The target was an acyl-CoA thioesterase from Pseudomonadota.

Target sequence: MYSNSIDITVEWGDCDPAGIVFYPNYFRWFNQGAHALFGAAGMPFHEMIEERDIAGVPMLDTQASFRAPIRFGEVITLTSRIGEWRSKSFTVAHKVHKGGQLCAEGRDIRAWVIHDDKAPNGIRAVTIPDDVKRRFEDGP

Starting minibinder sequence: DVIVEVRLVFFYNPYDGKLFARVFLRTRNEARVFEIQGGKNESREELLERASEKLYEYEKFLRQ

Modelled complex:
């Protein structure tokens, strides 16, 4: 299964006053990881917006479990991979390591959405193209 | 007590188009659910920030 890893240096802006990473920043990191995963597969989202006329791949449902605290100044490795393809949505799985220690793990459910002026919010979920899915099946 | 899991589920109200989030949190001992109603055109990122403020206050409460 295709995966991608990025290293993130923990900054003060990621932390609460005690210098420990604050929970919402894991979800910001998960968004970074999903974008990097698609970029590594040759489909960076800014290009897909232009080429495929998509509005984006917003999170519908995101979850994180926390095993160990992460502190200011530490470097973490965020590993992201496609978990499951549905018709109009997909799952991205995330793991956050500090060295060899698993500190957190997560899972996003994301929709594949296009612009649609007739939709209540100007966007509508649509079927994910098969060639998109195949990029992650063949590996790098 | 300590928070061990957080989940956010985002919804649009079909009648007014406003975004809201349902936040599930689990500690070692309990589970809680709360909702954050988004304002007009409030983004997911903005709503996440408001949810984070509530999570921070709850964590302070757990430390008492």
């Amino acid at each position: 299964m295709y995966s991608n890893s990025i290293d993130i240096t923990v900054e003060w802006g990621d932390c609460d006053p005690a210098g420990i990473v604050f929970y919402p920043n894991y979800f910001r990191w998960f968004n970074q990881g999903a974008h990097a995963l698609f970029g590594a597969a040759g489909m960076p989202f800014h290009e897909m917006i232009e080429e495929r006329d998509i509005a984006g791949v917003p999170m519908l449902d995101t979850q994180a479990s926390f095993r160990a605290p992460i502190r200011f100044g530490e470097v973490i490795t965020l590993t992201s991979r496609i978990g499951e393809w549905r018709s109009k949505s997909f799952t991205v799985a995330h793991k956050v390591h500090k060295g060899g220690q698993l500190c957190a793990e997560g899972r996003d459910i994301r929709a594949w959405v296009i612009h649609d002026d007739k939709a209540p919010n100007g966007i509508r979920a649509v079927t994910i193209p098969d060639d998109v899915k195949r990029r992650f099946e063949d590996g790098p | 007590d300590v928070i061990v899991e957080v989940r956010l589920v985002f919804f649009y109200n079909p009648y007014d188009g406003k975004l809201f989030a349902r936040v599930f949190l689990r500690t070692r001992n309990e589970a809680r659910v709360f909702e954050i109603q988004g304002g007009k055109n409030e983004s997911r990122e903005e709503l996440l920030e408001r949810a984070s403020e509530k999570l921070y206050e709850y964590e302070k409460f757990l430390r008492q």

All structures and binding outcomes here are predictions, with no experimental measurements behind them.

## Variant 1: Y56→N

Y56, on the binder's helix, rested against target P17 and F22. Y56→N was a large predicted loss for binding. The variant could not be placed reliably on the target, so its contacts were unknown, but a small polar amide was probably a poor substitute for the ring.

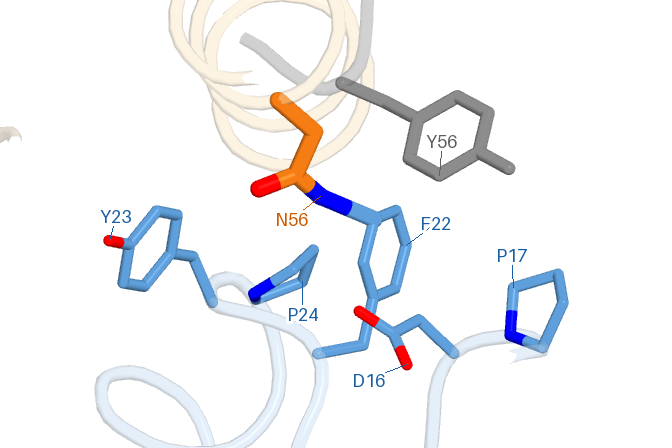
Y56→N near target P17 and F22, with the old side chain gray, the new one orange and target residues blue. Only one of the repeated predictions is pictured each time, with dashes for its possible hydrogen bonds; a bond that most other predictions lack is treated as absent in the text.

## Variant 2: V6→Y

V6, on the binder's first strand, touched target F27 and F66 and shared a backbone hydrogen bond with target A64. In the prediction, V6→Y seemed to hurt binding badly. No dependable complex emerged; tyrosine may have been too bulky and rigid to fit beside the target's rings.

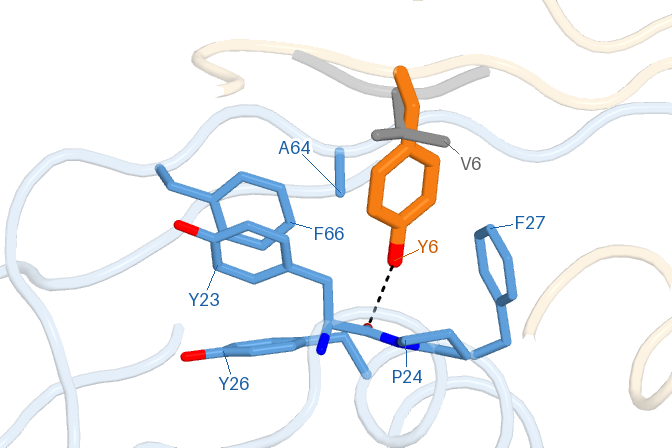
V6→Y with target Y23, F27, A64 and F66.

## Variant 3: F10→V

Farther along the strand, F10 paired its backbone with that of target L60. The F10→V change appeared to hurt predicted binding severely. The binder's placement became uncertain, which the old contact did not explain, since valine can make the same backbone bond.

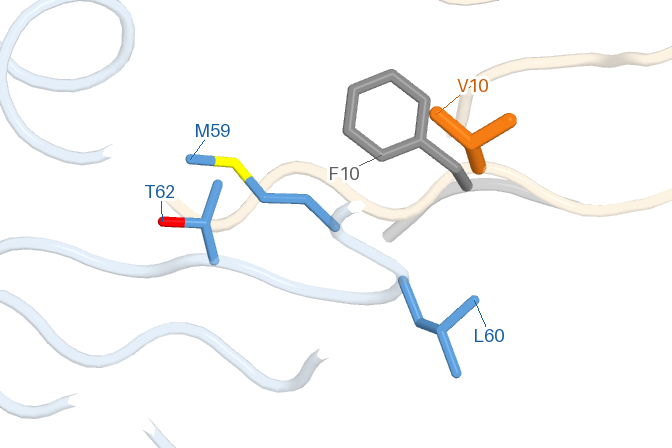
F10→V beside target M59, L60 and T62.

## Variant 4: Y56→E

This mutation put a carboxylate in place of the ring lying against target P17 and F22. Relative to the working design, still the starting sequence, Y56→E was predicted to be highly detrimental. E56 touched F22 but not P17, suggesting that this nonpolar patch preferred a broad ring to a charged group.

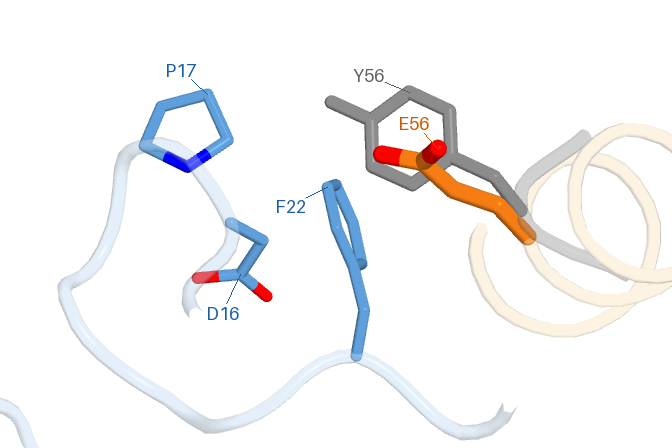
Y56→E near target D16, P17 and F22.

## Variant 5: L48→Y

L48, on the binder's helix, leaned on target P24 and F27. Put simply, L48→Y was expected to make the binder stick less tightly. Y48 kept the F27 contact and lost P24, perhaps because a flat ring fitted there less snugly than a branched chain.

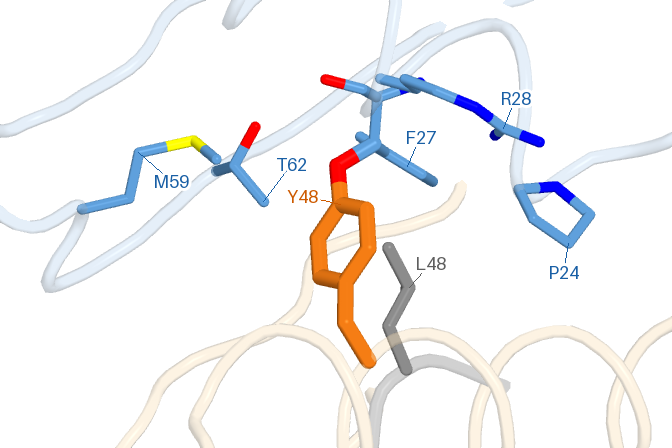
L48→Y with target P24, F27 and M59.

## Variant 6: L48→K and S52→D

Both mutations added charge to the helix, where L48 met target P24 and F27, and S52 met target F22 and P24. Together they were a large loss for computed binding. No trustworthy arrangement was found. Burying charges against nonpolar residues was a plausible cost, though neither mutation could be blamed alone.

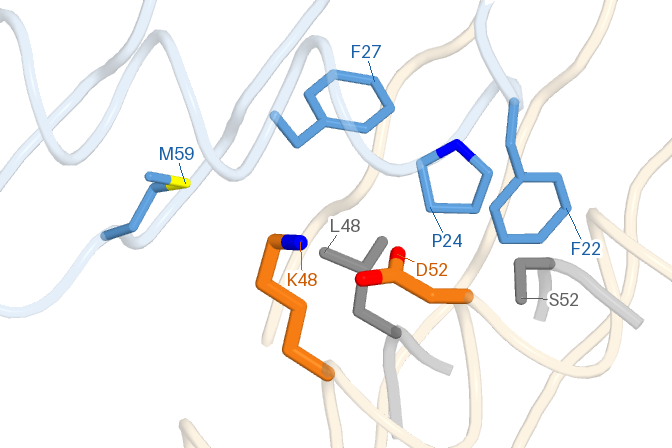
L48→K and S52→D near target F22, P24 and F27.

## Variant 7: R7→K and R44→E

On the strand, R7 formed a salt bridge with target D61, touched Q63 and lay near the target's like-charged R107. On the helix, R44 touched target P58 and hydrogen-bonded to the M59 backbone. The pair of mutations seemed to hurt modelled binding. K7 lost the salt bridge but stayed near R107, while E44 retained its predecessor's partners. The missing bridge may have mattered, despite a new one between binder R63 and target D16, but packing also diminished elsewhere and the mutations were not separated.

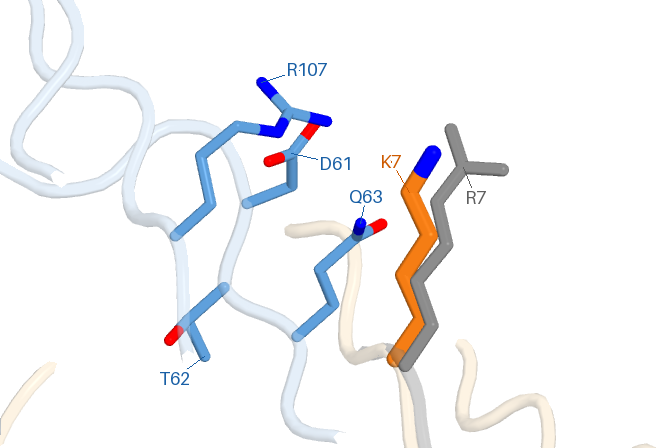
R7→K with target D61, Q63 and R107.

## Variant 8: R44→K and E59→I

Binder R44 held target P58 and M59, while E59, farther along the helix, touched and hydrogen-bonded to target Y23 near the acidic D16. The combined change appeared to hurt predicted binding greatly. The binder sat differently, and neither new residue made a lasting contact. Lost hydrogen bonds at either site may have outweighed any relief from charge repulsion.

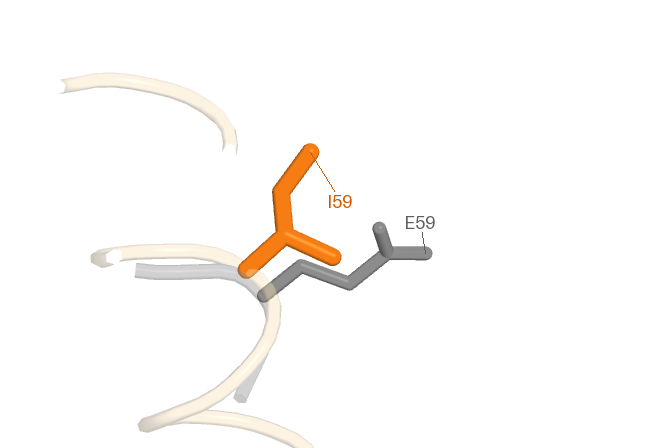
E59→I, with the old binder overlaid on the new pose and no target residue near enough to draw.

## Variant 9: E5→S and Y56→E

Strand residue E5 touched and hydrogen-bonded to target Q63, while binder Y56 covered target P17 and F22. Compared with the working design, the pair was computed to be strongly detrimental. S5 touched target S65 instead, and E56 reached only F22. Since Y56→E had been very damaging alone, the effect of E5→S remained unclear.

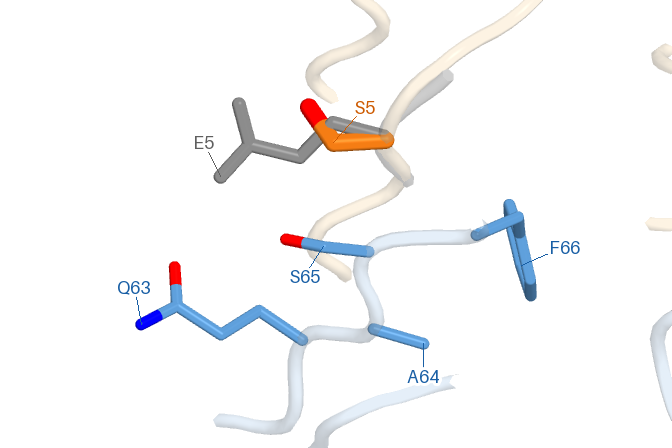
E5→S beside target Q63 and S65.

## Variant 10: V4→F

V4, on the strand, made a backbone hydrogen bond with target F66. In plain terms, V4→F was predicted to loosen the binder's grip. F4 kept that bond, and its larger ring found no new packing. The contacts did not explain the decline.

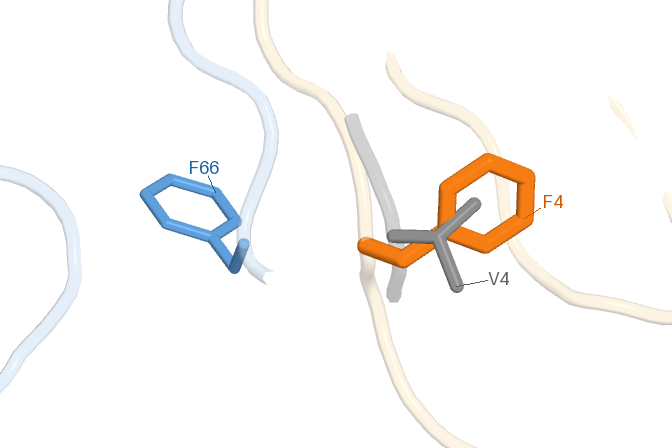
V4→F beside target F66.

## Variant 11: S52→L

The small, polar S52 faced target F22 and P24 from the helix. S52→L was a predicted gain for binding, and this variant became the working design. L52 reached target P24, F27 and R28, probably filling a largely nonpolar space better.

Other contacts shifted too. Binder E49 gained a salt bridge with target R28, binder I3 met target F66, and binder E59 met target F22. Meanwhile, binder L48 left target P24 and F27, and binder Y56 left target P17.

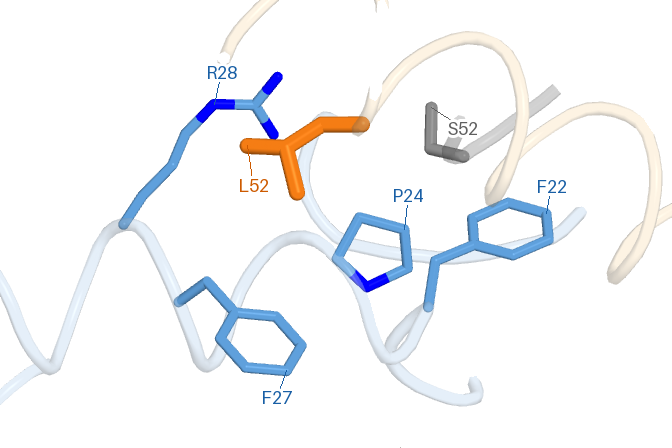
S52→L with target F22, P24, F27 and R28.

## Variant 12: L8→Y

Strand residue L8 lay against target F27 and T62, pairing its backbone with the latter. Judging by the prediction, L8→Y hurt binding badly. Y8 preserved those contacts, leaving no clear explanation, although the larger ring may have strained the fit.

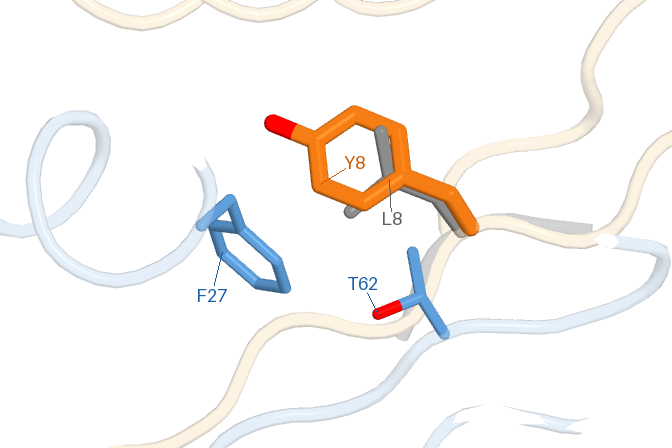
L8→Y beside target F27 and T62.

## Variant 13: R63→G

Near the end of the working design's helix, R63 touched target D16, I20 and F22, forming a salt bridge with D16 and hydrogen bonds to the target backbone at I20 and V21. The R63→G change seemed to hurt computed binding. G63 made no persistent contact, and binder E49 lost its bridge to target R28. Removing the side chain probably released an anchor, and glycine may also have loosened the helix.

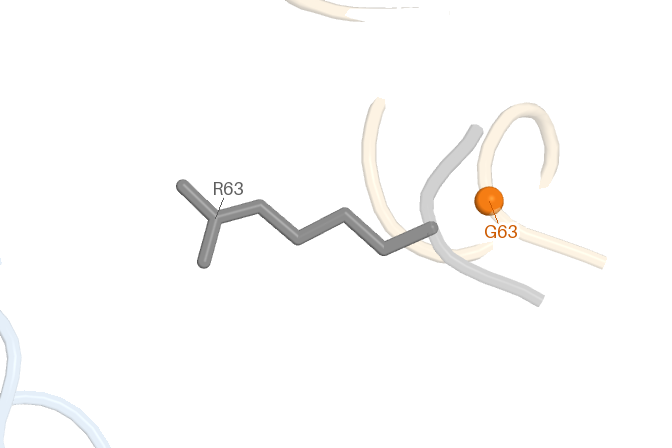
R63→G, with the old binder superimposed on the new pose and no target residue within drawing range.

## Variant 14: L48→Y

With L52 in place, binder L48 no longer touched the target consistently. Relative to this working design, L48→Y was predicted to be beneficial, and it was carried forward. Y48 reached target M59, and binder L55 gained contact with target Y23. The same mutation had hurt in variant 5, where it replaced an engaged leucine; S52→L had apparently freed the position to find another partner.

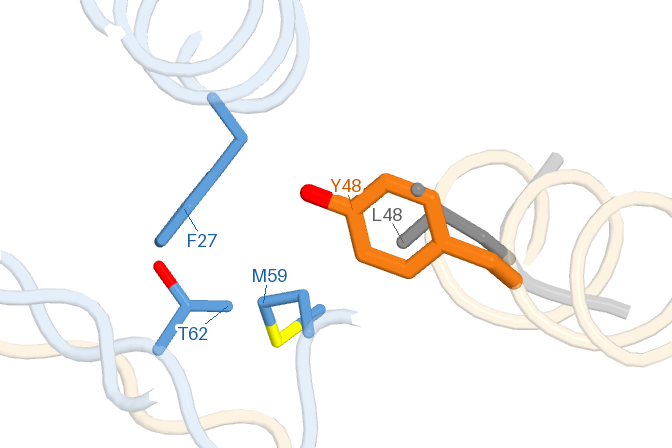
L48→Y with target F27, M59 and T62.

## Variant 15: D1→M

D1, in the binder's opening loop, had no regular partner on the target. Put simply, D1→M made the modelled binder stick far less tightly. Yet M1 touched target Y23, F66, A68 and P69, and the backbone of binder I3 gained a hydrogen bond to Y23. These additions left the result unexplained, showing that extra contacts need not improve a design.

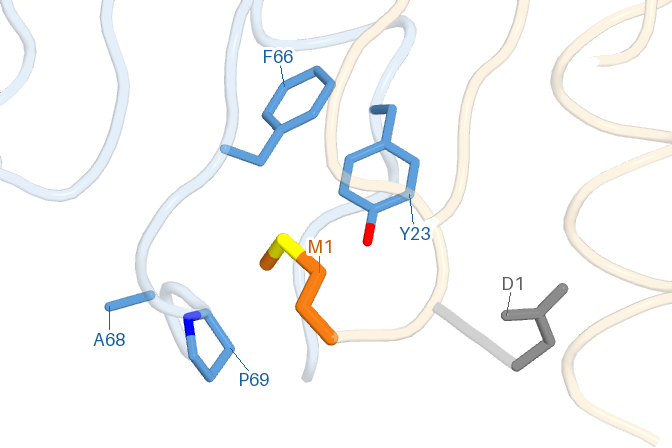
D1→M near target Y23, F66, A68 and P69, with the old binder overlaid on the new pose.

## Variant 16: L52→A

Binder L52 spanned target P24, F27 and R28. L52→A was a large loss for predicted binding. A52 reached only P24, while binder I3 stopped packing against target F66, and binder F10 against target M59 and L60. Alongside the earlier gain over serine, this suggested that the position needed nonpolar bulk.

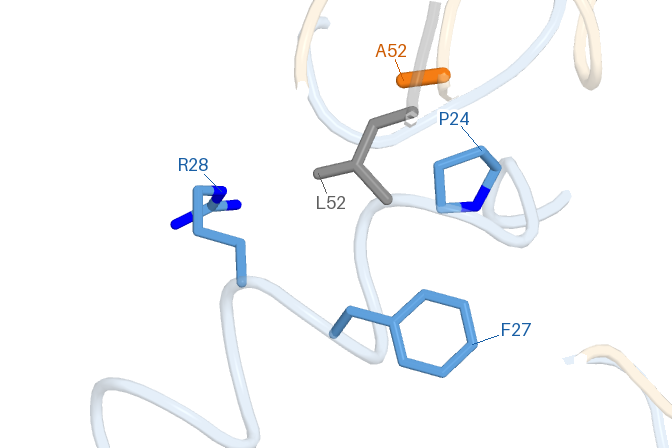
L52→A beside target P24, F27 and R28.

## Variant 17: V6→M and P14→K

Binder V6 touched target F27 and F66 and paired with A64, whereas P14 sat in a binder loop without sustained target contact. Together the mutations seemed to help predicted binding, and both were kept. M6 retained valine's contacts and added target Y23 and P24, while K14 stayed unengaged. Binder Y56 gained target N25, though some packing was lost, including that of binder L52 against P24. Flexible methionine may have fitted where rigid tyrosine could not, but its contribution was not isolated from that of P14→K.

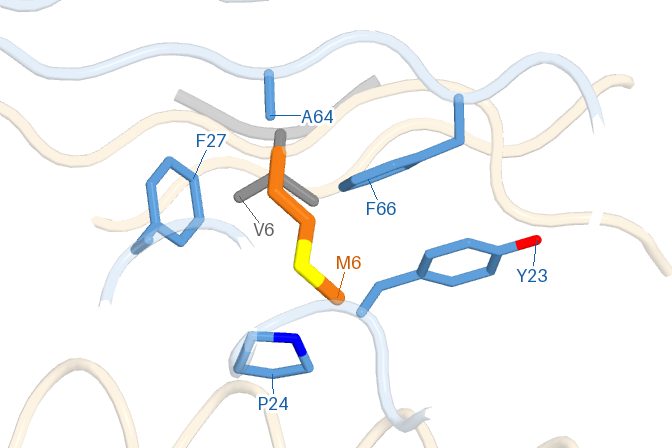
V6→M with target Y23, P24, F27, A64 and F66.

## What the predictions favored

The best design combined V6→M, P14→K, L48→Y and S52→L. It was predicted to bind far better than the start, with a confidently modelled interface.

Final sequence: DVIVEMRLVFFYNKYDGKLFARVFLRTRNEARVFEIQGGKNESREELYERALEKLYEYEKFLRQ

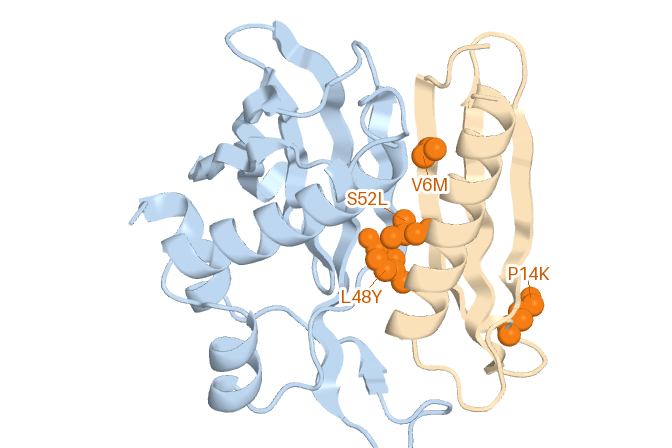
The whole final complex, with the target pale blue, the binder pale orange and side chains that differ from the start as orange spheres.

The predictions favored a binder strand whose positions 4, 6, 8 and 10 paired backbones with target F66, A64, T62 and L60. Valine was preferred to phenylalanine at 4, leucine to tyrosine at 8, and phenylalanine to valine at 10. The best design placed flexible, nonpolar M6 among the target's aromatic rings, while binder E5 and R7 made polar links to target Q63 and D61.

On the helix, they favored leucine at 52 against target F27 and R28, tyrosine at 56 against target F22, and tyrosine at 48 only once L52 was present, although Y48 had no consistent contact in the final complex. Polar anchors surrounded these residues: binder R44 and E59 hydrogen-bonded to the target backbone, and binder E49 and R63 formed salt bridges with target R28 and D16.

The predictions disfavored tyrosine at binder positions 6 and 8, methionine at 1, and smaller side chains at 52, 56 or 63. On the less direct evidence of paired mutations, they also argued against adding charge at 48 and 52 or replacing R7, R44 and E59.